Reading an antibody interface on a bacterial DUF5666 protein

The target is a bacterial protein containing a DUF5666 domain, and the sequence here may cover only that domain. The binder is an antibody Fv, with each chain numbered sequentially. Binder residues are always labelled VH or VL.

Target sequence: MQRLTLFAAGLVLSTGALAHHGWSEYQSDKPLDLSGTIEQAGYEQPHGFVRLKTADNKTWLVVLAPPSRMESRGLAREMLKPGQRATVHGYPHRSKSDELRAENITIEGKKTELR

Starting design: VH: EVQLVQSGAEVKKPGASVKVSCKASGYTFTHYDNYWVRQAPGQGLEWIGEIDSFDGDTNFNEKFKSRATLTVDTSTSTAYLELSSLRSEDTAVYYCARYFLTTYWGQGTLVTVSS VL: DIQMTQSPSSLSASVGDRVTITCKASQNIYNNLAWFQQKPGKAPKGLIRSASKLESGVPSRFSGSGSGTDFTLTISSLQPEDFATYYCQQLYSADYTFGQGTKVEIK

A model of the two together, with the target as the first chain:
Amino acid sequence: MQRLTLFAAGLVLSTGALAHHGWSEYQSDKPLDLSGTIEQAGYEQPHGFVRLKTADNKTWLVVLAPPSRMESRGLAREMLKPGQRATVHGYPHRSKSDELRAENITIEGKKTELR
Amino acid sequence: EVQLVQSGAEVKKPGASVKVSCKASGYTFTHYDNYWVRQAPGQGLEWIGEIDSFDGDTNFNEKFKSRATLTVDTSTSTAYLELSSLRSEDTAVYYCARYFLTTYWGQGTLVTVSS
Amino acid sequence: DIQMTQSPSSLSASVGDRVTITCKASQNIYNNLAWFQQKPGKAPKGLIRSASKLESGVPSRFSGSGSGTDFTLTISSLQPEDFATYYCQQLYSADYTFGQGTKVEIK
């Protein structure tokens, strides 16, 4: 039982296939601006994320940048916390209606370029 | 220990192309952007571009955008810079780097462009 | 594109002196500035990230300050091994511009 579970769990841990999305997976000709409140954040590899709740009560998965790039461009881990207001500019996923990859994020008036 | 080991010196004629390799070890290659910087003899540092080692997305200094190509091979943890249509003013030492809490640099690759 | 202007272009100082190098950005870059040291014939070495955060292993006599457009690298007590050229680099926009460098000579 444990070995079968580990093989199933391995697909989640060892690949970024579901979390790894190049820009080609997003509609670069259809930019979108979202504003909302961060419900959850990950300052994680290969790309960070926030789950952003917008005023229409929809929660978007917003794909960010690697932690090393976010640090270099002035988006510190502490800025990405639940309850924080944020605005993102990015491109919606071609097939996932609640997913966007952000070109930039604005928190407390500071815009950080992520691409 | 983190290391970036670059390919050896090159001598090229004007109009040729050069491809410099940068092999990384001591860290998870796909977690960090790879940066390229050059320095002409007696001159300052000049940023060329960067590549996301995970998804292959690139940013370039506008000066190089039409002639530079950045690629990665994640199976060998190696980044590549290719510069085409070489001119004598492209004579420089070319460095790869990994930026984050501690910045690591390759040893440099001298490319000499002369007729 | 963002221009980075260093001052002075070169300086001479004695061991034990306090050395100050400035870097000015042509527009607001917040704290997105790094400082590097380079000795002749060697690759650059990172000193400061995010304007004021010392890289690991860098001696505490090095410090960085500033935000917005005006930034300073300070060496509190110059040592013989600090003979080098120093560069700032902005990391705010994707052109990642370097300053022209400041050569520090020990006399």

The site centres on a helix carrying target S68, R69, E71 and R73. Around it lie target H20 to W23, Q45 to H47, R101, K110 and R115. All structures and effects on binding here are computed, from a model's assessment of the interface, and none is measured.

1. With VH D33→Q + VH D52→Q + VL L91→W, computed binding goes down sharply. Both aspartates formed salt bridges with target R69, which neutral glutamine cannot do, while tryptophan adds bulk where leucine only brushed target S72 and R73. The model finds no reliable pose, so lost charge and crowding are both just possibilities.

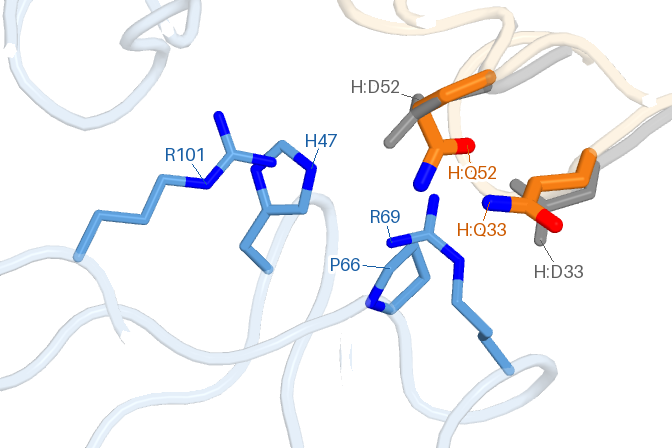
VH D33→Q + VH D52→Q, overlaid on the earlier pose near target H47 and R69, with old side chains gray, new ones orange and target residues blue. Throughout, dashed lines are the polar contacts of just the one model drawn; the discussion ignores those that don't recur across predictions.

2. VH D55→H + VL N31→R + VL L91→V gives a variant that is far less likely to bind, by the model. VH D55, in CDR-H2, lay against target H20 and G22 and paired with target R101. Histidine gives up that negative charge, and the new arginine sits where VL N31 grazed target K110, inviting repulsion. Valine shortens a marginal contact. The placement is too uncertain to separate these effects.

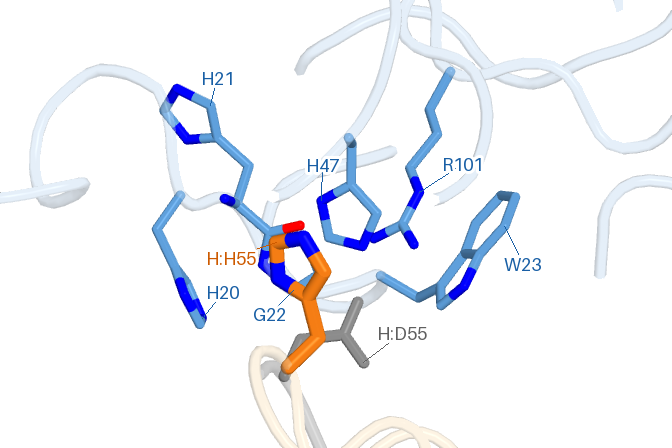
VH D55→H, overlaid on the earlier pose near target H20, G22 and R101.

3. After VH H31→Y + VH Y32→F + VL A94→V, computed binding goes up. In CDR-H1, VH Y31 keeps the packing on target Q45 and adds a backbone hydrogen bond with target S68, against which VH F32 still rests. VL V94 makes no stable contact. VL Y30, N31 and N32 gain hydrogen bonds around target G109 and K110, while VH D52 loses its bond to target H47. No one mutation can take the credit, and all three enter the best design so far.

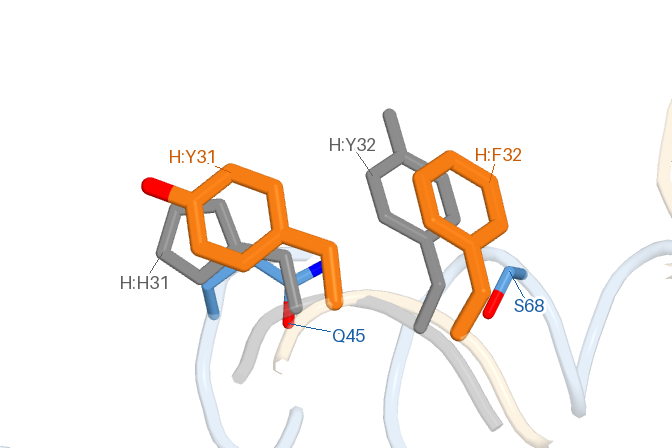
VH H31→Y + VH Y32→F beside target Q45 and S68.

4. VH Y31→F + VH D33→F makes the design much less likely to bind, by the model, and no dependable pose emerges. The first mutation removes only a hydroxyl from the ring on target Q45. The second replaces a charged partner of target R69 with a large hydrophobic ring, which seems the more disruptive change.

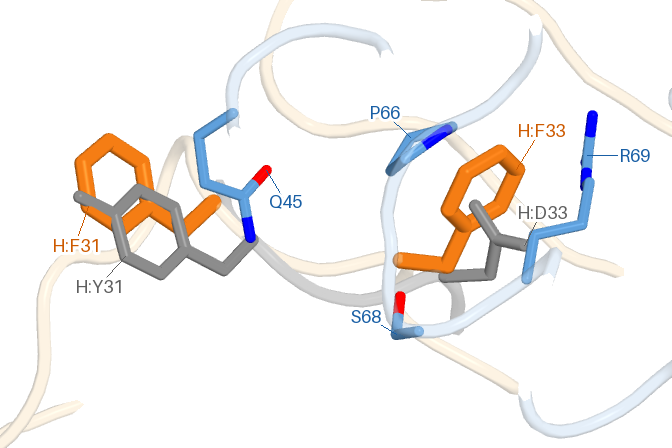
VH Y31→F + VH D33→F near target Q45, S68 and R69.

5. For VH N59→H + VH F100→M, computed binding falls steeply. VH N59 hydrogen-bonded to the backbone of target R115, whereas histidine only leans on that residue. In CDR-H3, methionine keeps the ring's contact with target S68 but loses target E71. The pose moves and VL N32 lets go of target K110, suggesting that the amide, the ring or both help seat the antibody.

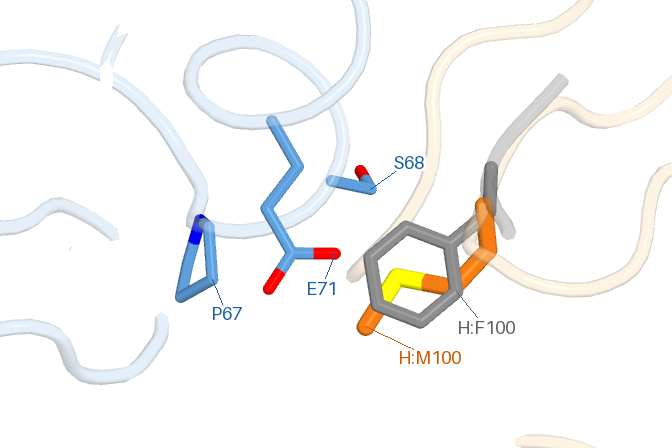
VH F100→M beside target P67, S68 and E71.

6. The variant VH D52→S + VL Y96→F is far less likely to bind, by the model. Serine cannot replace the salt bridge to target R69, and phenylalanine lacks the hydroxyl that let VL Y96 hydrogen-bond to target R73. Both helix arginines thus lose a polar partner, which may be why the complex has no clear arrangement.

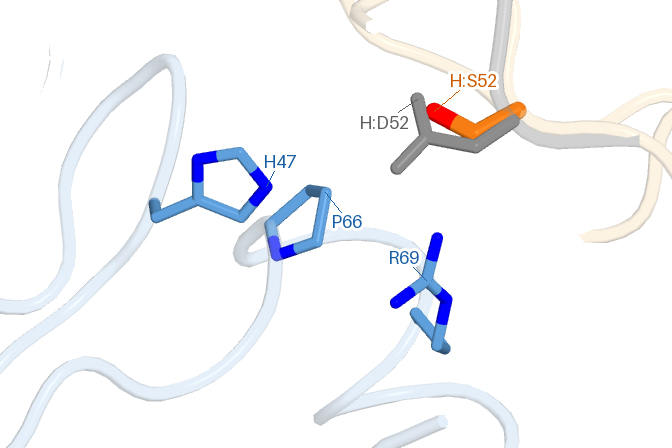
VH D52→S, overlaid on the earlier pose near target H47 and R69.

7. With VH Y99→H + VL N32→A + VL Y92→F, computed binding rises. Tyrosine at VH 99 only skimmed target S72, but the smaller histidine packs and hydrogen-bonds there. VL A32 trades hydrogen bonds to target K110 and the R73 backbone for packing on target R73, and VL F92 remains peripheral. VH D52 regains target H47 and VL L91 settles on target S72, although VH Y31, VL Y30 and VL N31 lose hydrogen bonds. A closer fit to the helix may outweigh those losses. This becomes the best design so far.

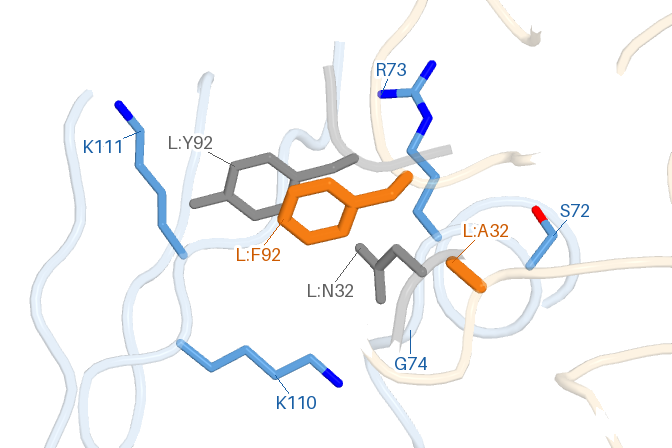
VL N32→A + VL Y92→F near target R73, K110 and K111.

8. VH D52→N + VH L101→M + VL A32→G sends computed binding far down, leaving no trustworthy pose. Asparagine has nearly the shape of aspartate but cannot form its salt bridge with target R69. Glycine removes the methyl group that rested on target R73, and methionine replaces a leucine that hardly reached target E71. Even mild substitutions can remove useful chemistry.

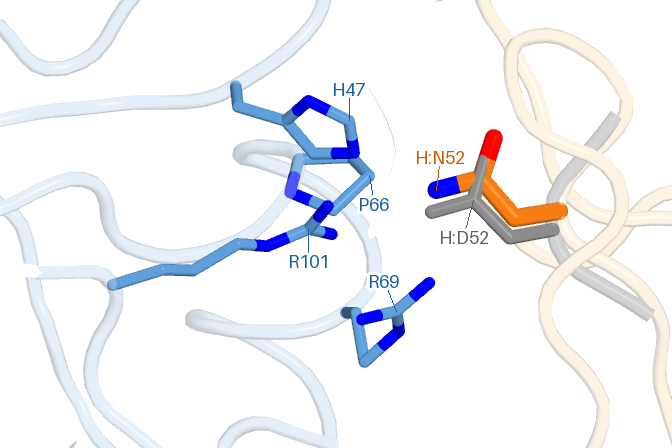
VH D52→N, overlaid on the earlier pose near target H47 and R69.

9. Combining VH D33→Y + VL Y30→R + VL S50→L leaves the design much less likely to bind, by the model. Target R69 again loses an acidic partner, and a positive charge replaces the ring that lay on target K110. Leucine adds hydrophobic bulk near target E71. Electrostatic mismatch is plausible, but the pose is too doubtful to confirm it.

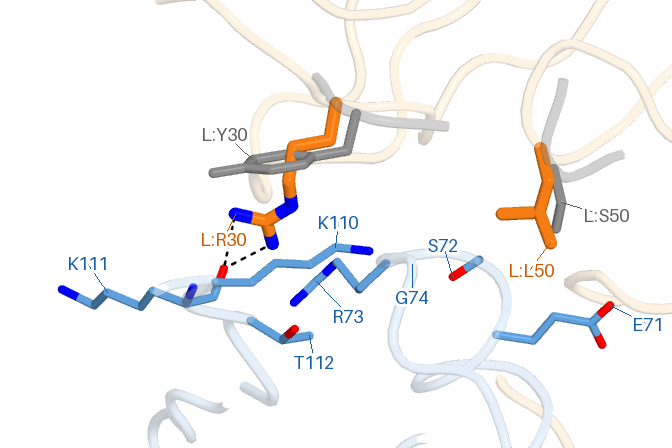
VL Y30→R + VL S50→L near target E71, R73 and K110.

10. With VH D33→N + VH F54→W + VH N59→D, computed binding drops heavily and the model cannot place the antibody with confidence. VH 33 loses its charge beside target R69, and a larger ring must fit where VH F54 met target P46 and H47. Aspartate at VH 59 cannot donate a side-chain hydrogen bond, which may matter next to the backbone of target R115.

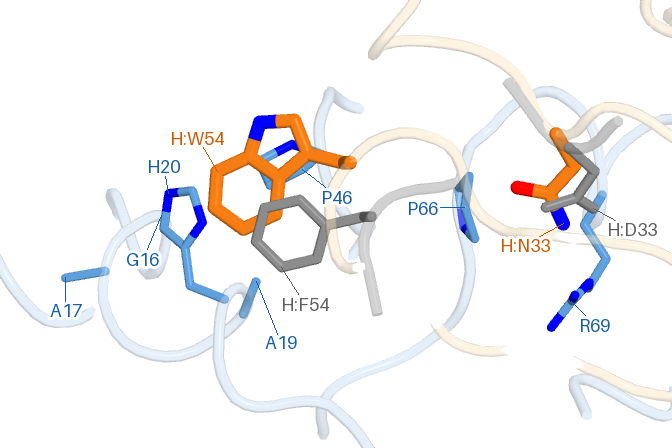
VH F54→W + VH D33→N near target H20, P46 and R69.

11. VH H99→P + VL L91→D is far less likely to bind, by the model. Proline loses histidine's packing and hydrogen bond at target S72 and may also constrain CDR-H3. VL D91 still touches that serine, but brings a charge into a formerly hydrophobic position. VL A32 leaves target R73 and VL R49 loses its salt bridge with target E71, pointing to a looser hold on the helix.

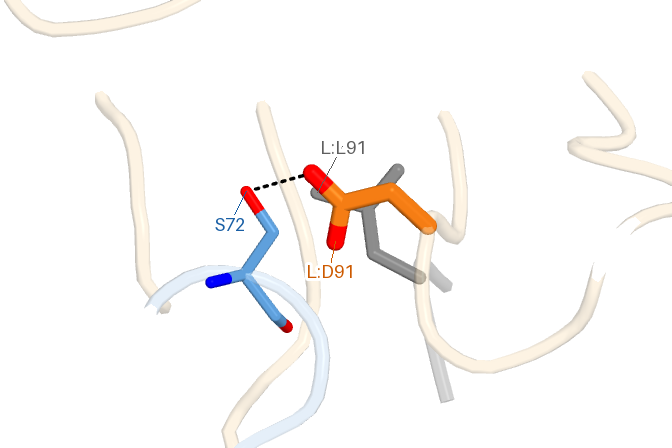
VL L91→D beside target S72.

12. Under VH D57→N + VH L101→G + VL S50→N, computed binding goes down. VH N57 still packs on target W23, but a hydrogen bond replaces its packing and salt bridge with target R115. VH G101 has no lasting contact, while VL N50 gains a hydrogen bond to the backbone of target E71. That gain apparently does not offset the lost charge pair or the extra flexibility of glycine.

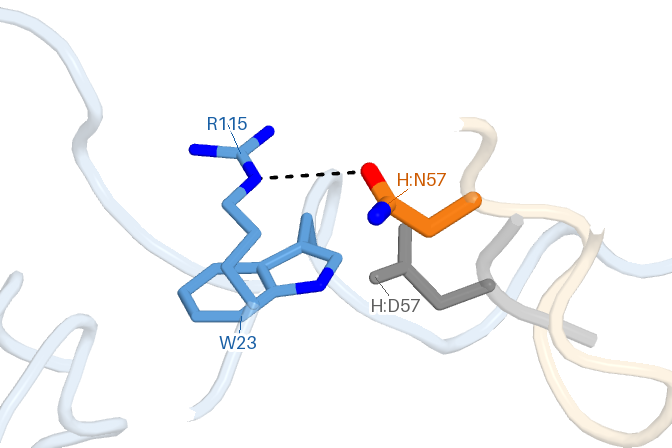
VH D57→N beside target W23 and R115.

13. The pair VH Y31→S + VL Y30→K makes the design much less likely to bind, by the model. The tyrosines rested on target Q45 and P46, and on target K110, respectively. In a shifted pose, VH S31 instead makes backbone hydrogen bonds with target R69 and R73, and VL K30 pairs with target D33. VH D57 stops packing on target R115, and VH F100 on target S68. New polar contacts can accompany a displaced antibody without improving the prediction.

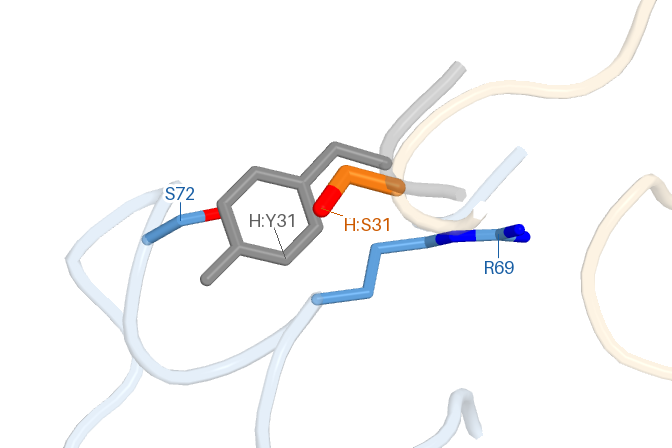
VH Y31→S near target R69 and S72, with the old binder overlaid on the new pose.

14. For VH D52→V + VH N59→Y, computed binding plunges, and no convincing pose remains. Valine can neither hydrogen-bond to target H47 nor pair with target R69. Tyrosine puts a bulky ring where a small amide met the backbone of target R115. Either change could unsettle CDR-H2.

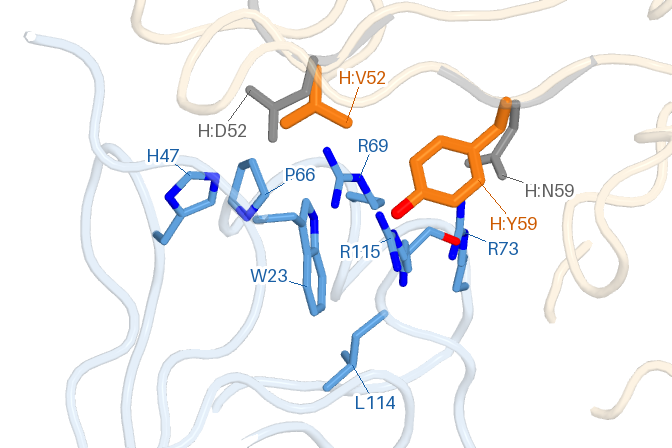
VH D52→V + VH N59→Y, overlaid on the earlier pose near target H47, R69 and R115.

15. VH F32→N + VH E50→I + VL A32→Q yields a variant far less likely to bind, by the model. VH N32 scarcely reaches target S68, and isoleucine abolishes the salt bridge to target R73. VL Q32 packs on target R73 and G74 and bonds to the target S72 backbone, and VH Y31 and D52 also gain contacts. However, VL R49 and K53 lose their salt bridges with target E71, and VL L91 leaves target S72. The lost charge pairs may count for more than the additions.

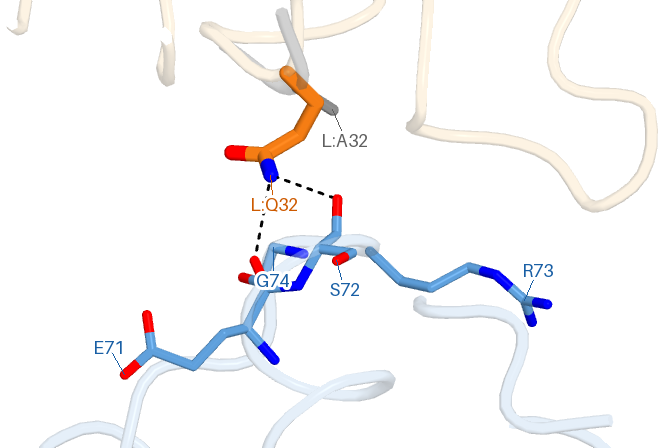
VL A32→Q beside target S72, R73 and G74.

16. With VH D33→F + VL Y30→R + VL Y96→H, computed binding goes down a long way. All three still touch the target: VH F33 packs on target P66 and R69, VL R30 lies on target K110 and bonds to the target K111 backbone, and VL H96 keeps the bond to target R73. Yet target R69 loses both aspartate partners, and VH D52 also leaves target H47. A new salt bridge from VH E50 to target R69 and a backbone bond between VL L91 and target R73 seem insufficient compensation.

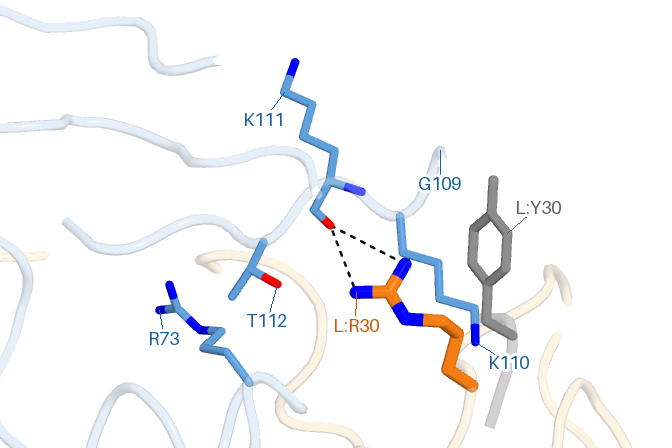
VL Y30→R near target G109, K110 and K111.

17. VH F100→Y + VL F92→Y makes the design more likely to bind, by the model. VH Y100 extends its packing from target S68 to target E71 and S72. VL Y92, the starting residue restored, now packs on target K111 and hydrogen-bonds to its backbone. VH L101 also reaches target S68, and VL V94 target R73. The added hydroxyls may suit these polar surfaces, though neither is tested alone. Both mutations are kept.

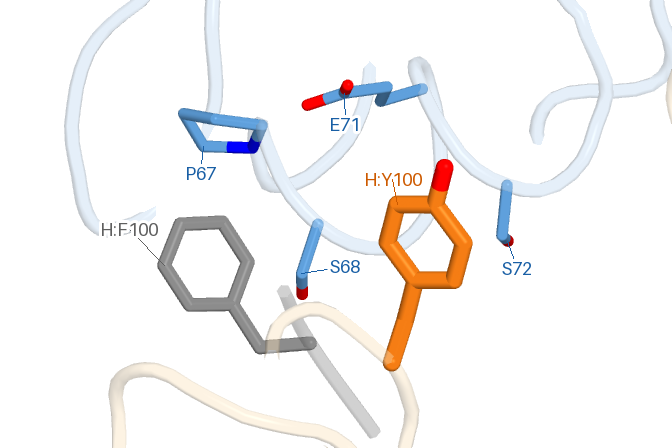
VH F100→Y beside target S68, E71 and S72.

Variant 17 is the best overall, with a confidently modelled interface and predicted binding far above that of the start. It carries VH H31→Y + VH Y32→F + VH Y99→H + VH F100→Y + VL N32→A + VL A94→V.

Final design: VH: EVQLVQSGAEVKKPGASVKVSCKASGYTFTYFDNYWVRQAPGQGLEWIGEIDSFDGDTNFNEKFKSRATLTVDTSTSTAYLELSSLRSEDTAVYYCARHYLTTYWGQGTLVTVSS VL: DIQMTQSPSSLSASVGDRVTITCKASQNIYNALAWFQQKPGKAPKGLIRSASKLESGVPSRFSGSGSGTDFTLTISSLQPEDFATYYCQQLYSVDYTFGQGTKVEIK

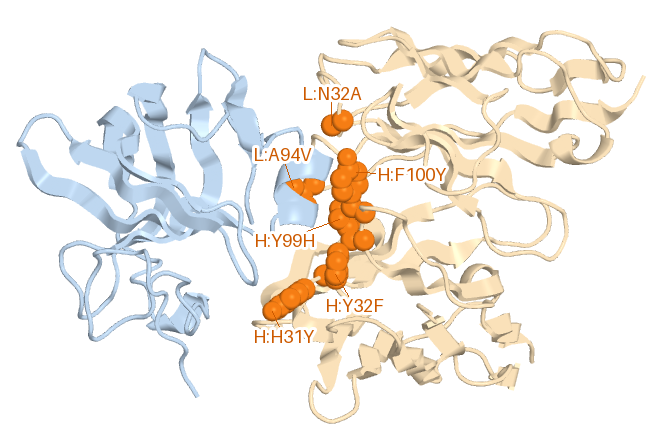
The whole final complex, with the target pale blue, the binder pale orange and side chains that differ from the start as orange spheres.

The predictions favor acidic side chains facing this target's arginines: VH D33 and D52 at target R69, VH E50 at target R73, VH D55 at target R101 and VH D57 at target R115. The case is strongest for VH 33 and 52, where every replacement comes with a large predicted loss, though always alongside other mutations. The reverse pairing, VL K53 with target E71, is also present.

Along the target helix, the model favors close packing with a few polar groups: rings at VH 32 and 100, histidine at VH 99, small hydrophobic residues at VL 32 and 94, leucine at VL 91 and a hydrogen-bonding tyrosine at VL 96. Around the edges, it favors aromatics at VH 31 and 54 on the target Q45 to H47 loop, tyrosines at VL 30 and 92 on target K110 and K111, and asparagine at VH 59 by the target R115 backbone.

The predictions argue against neutralizing the acids, placing positive charge near target K110, or stripping rings from the edges. They also caution against judging a mutation by its new contacts alone, without checking what the rest of the interface loses.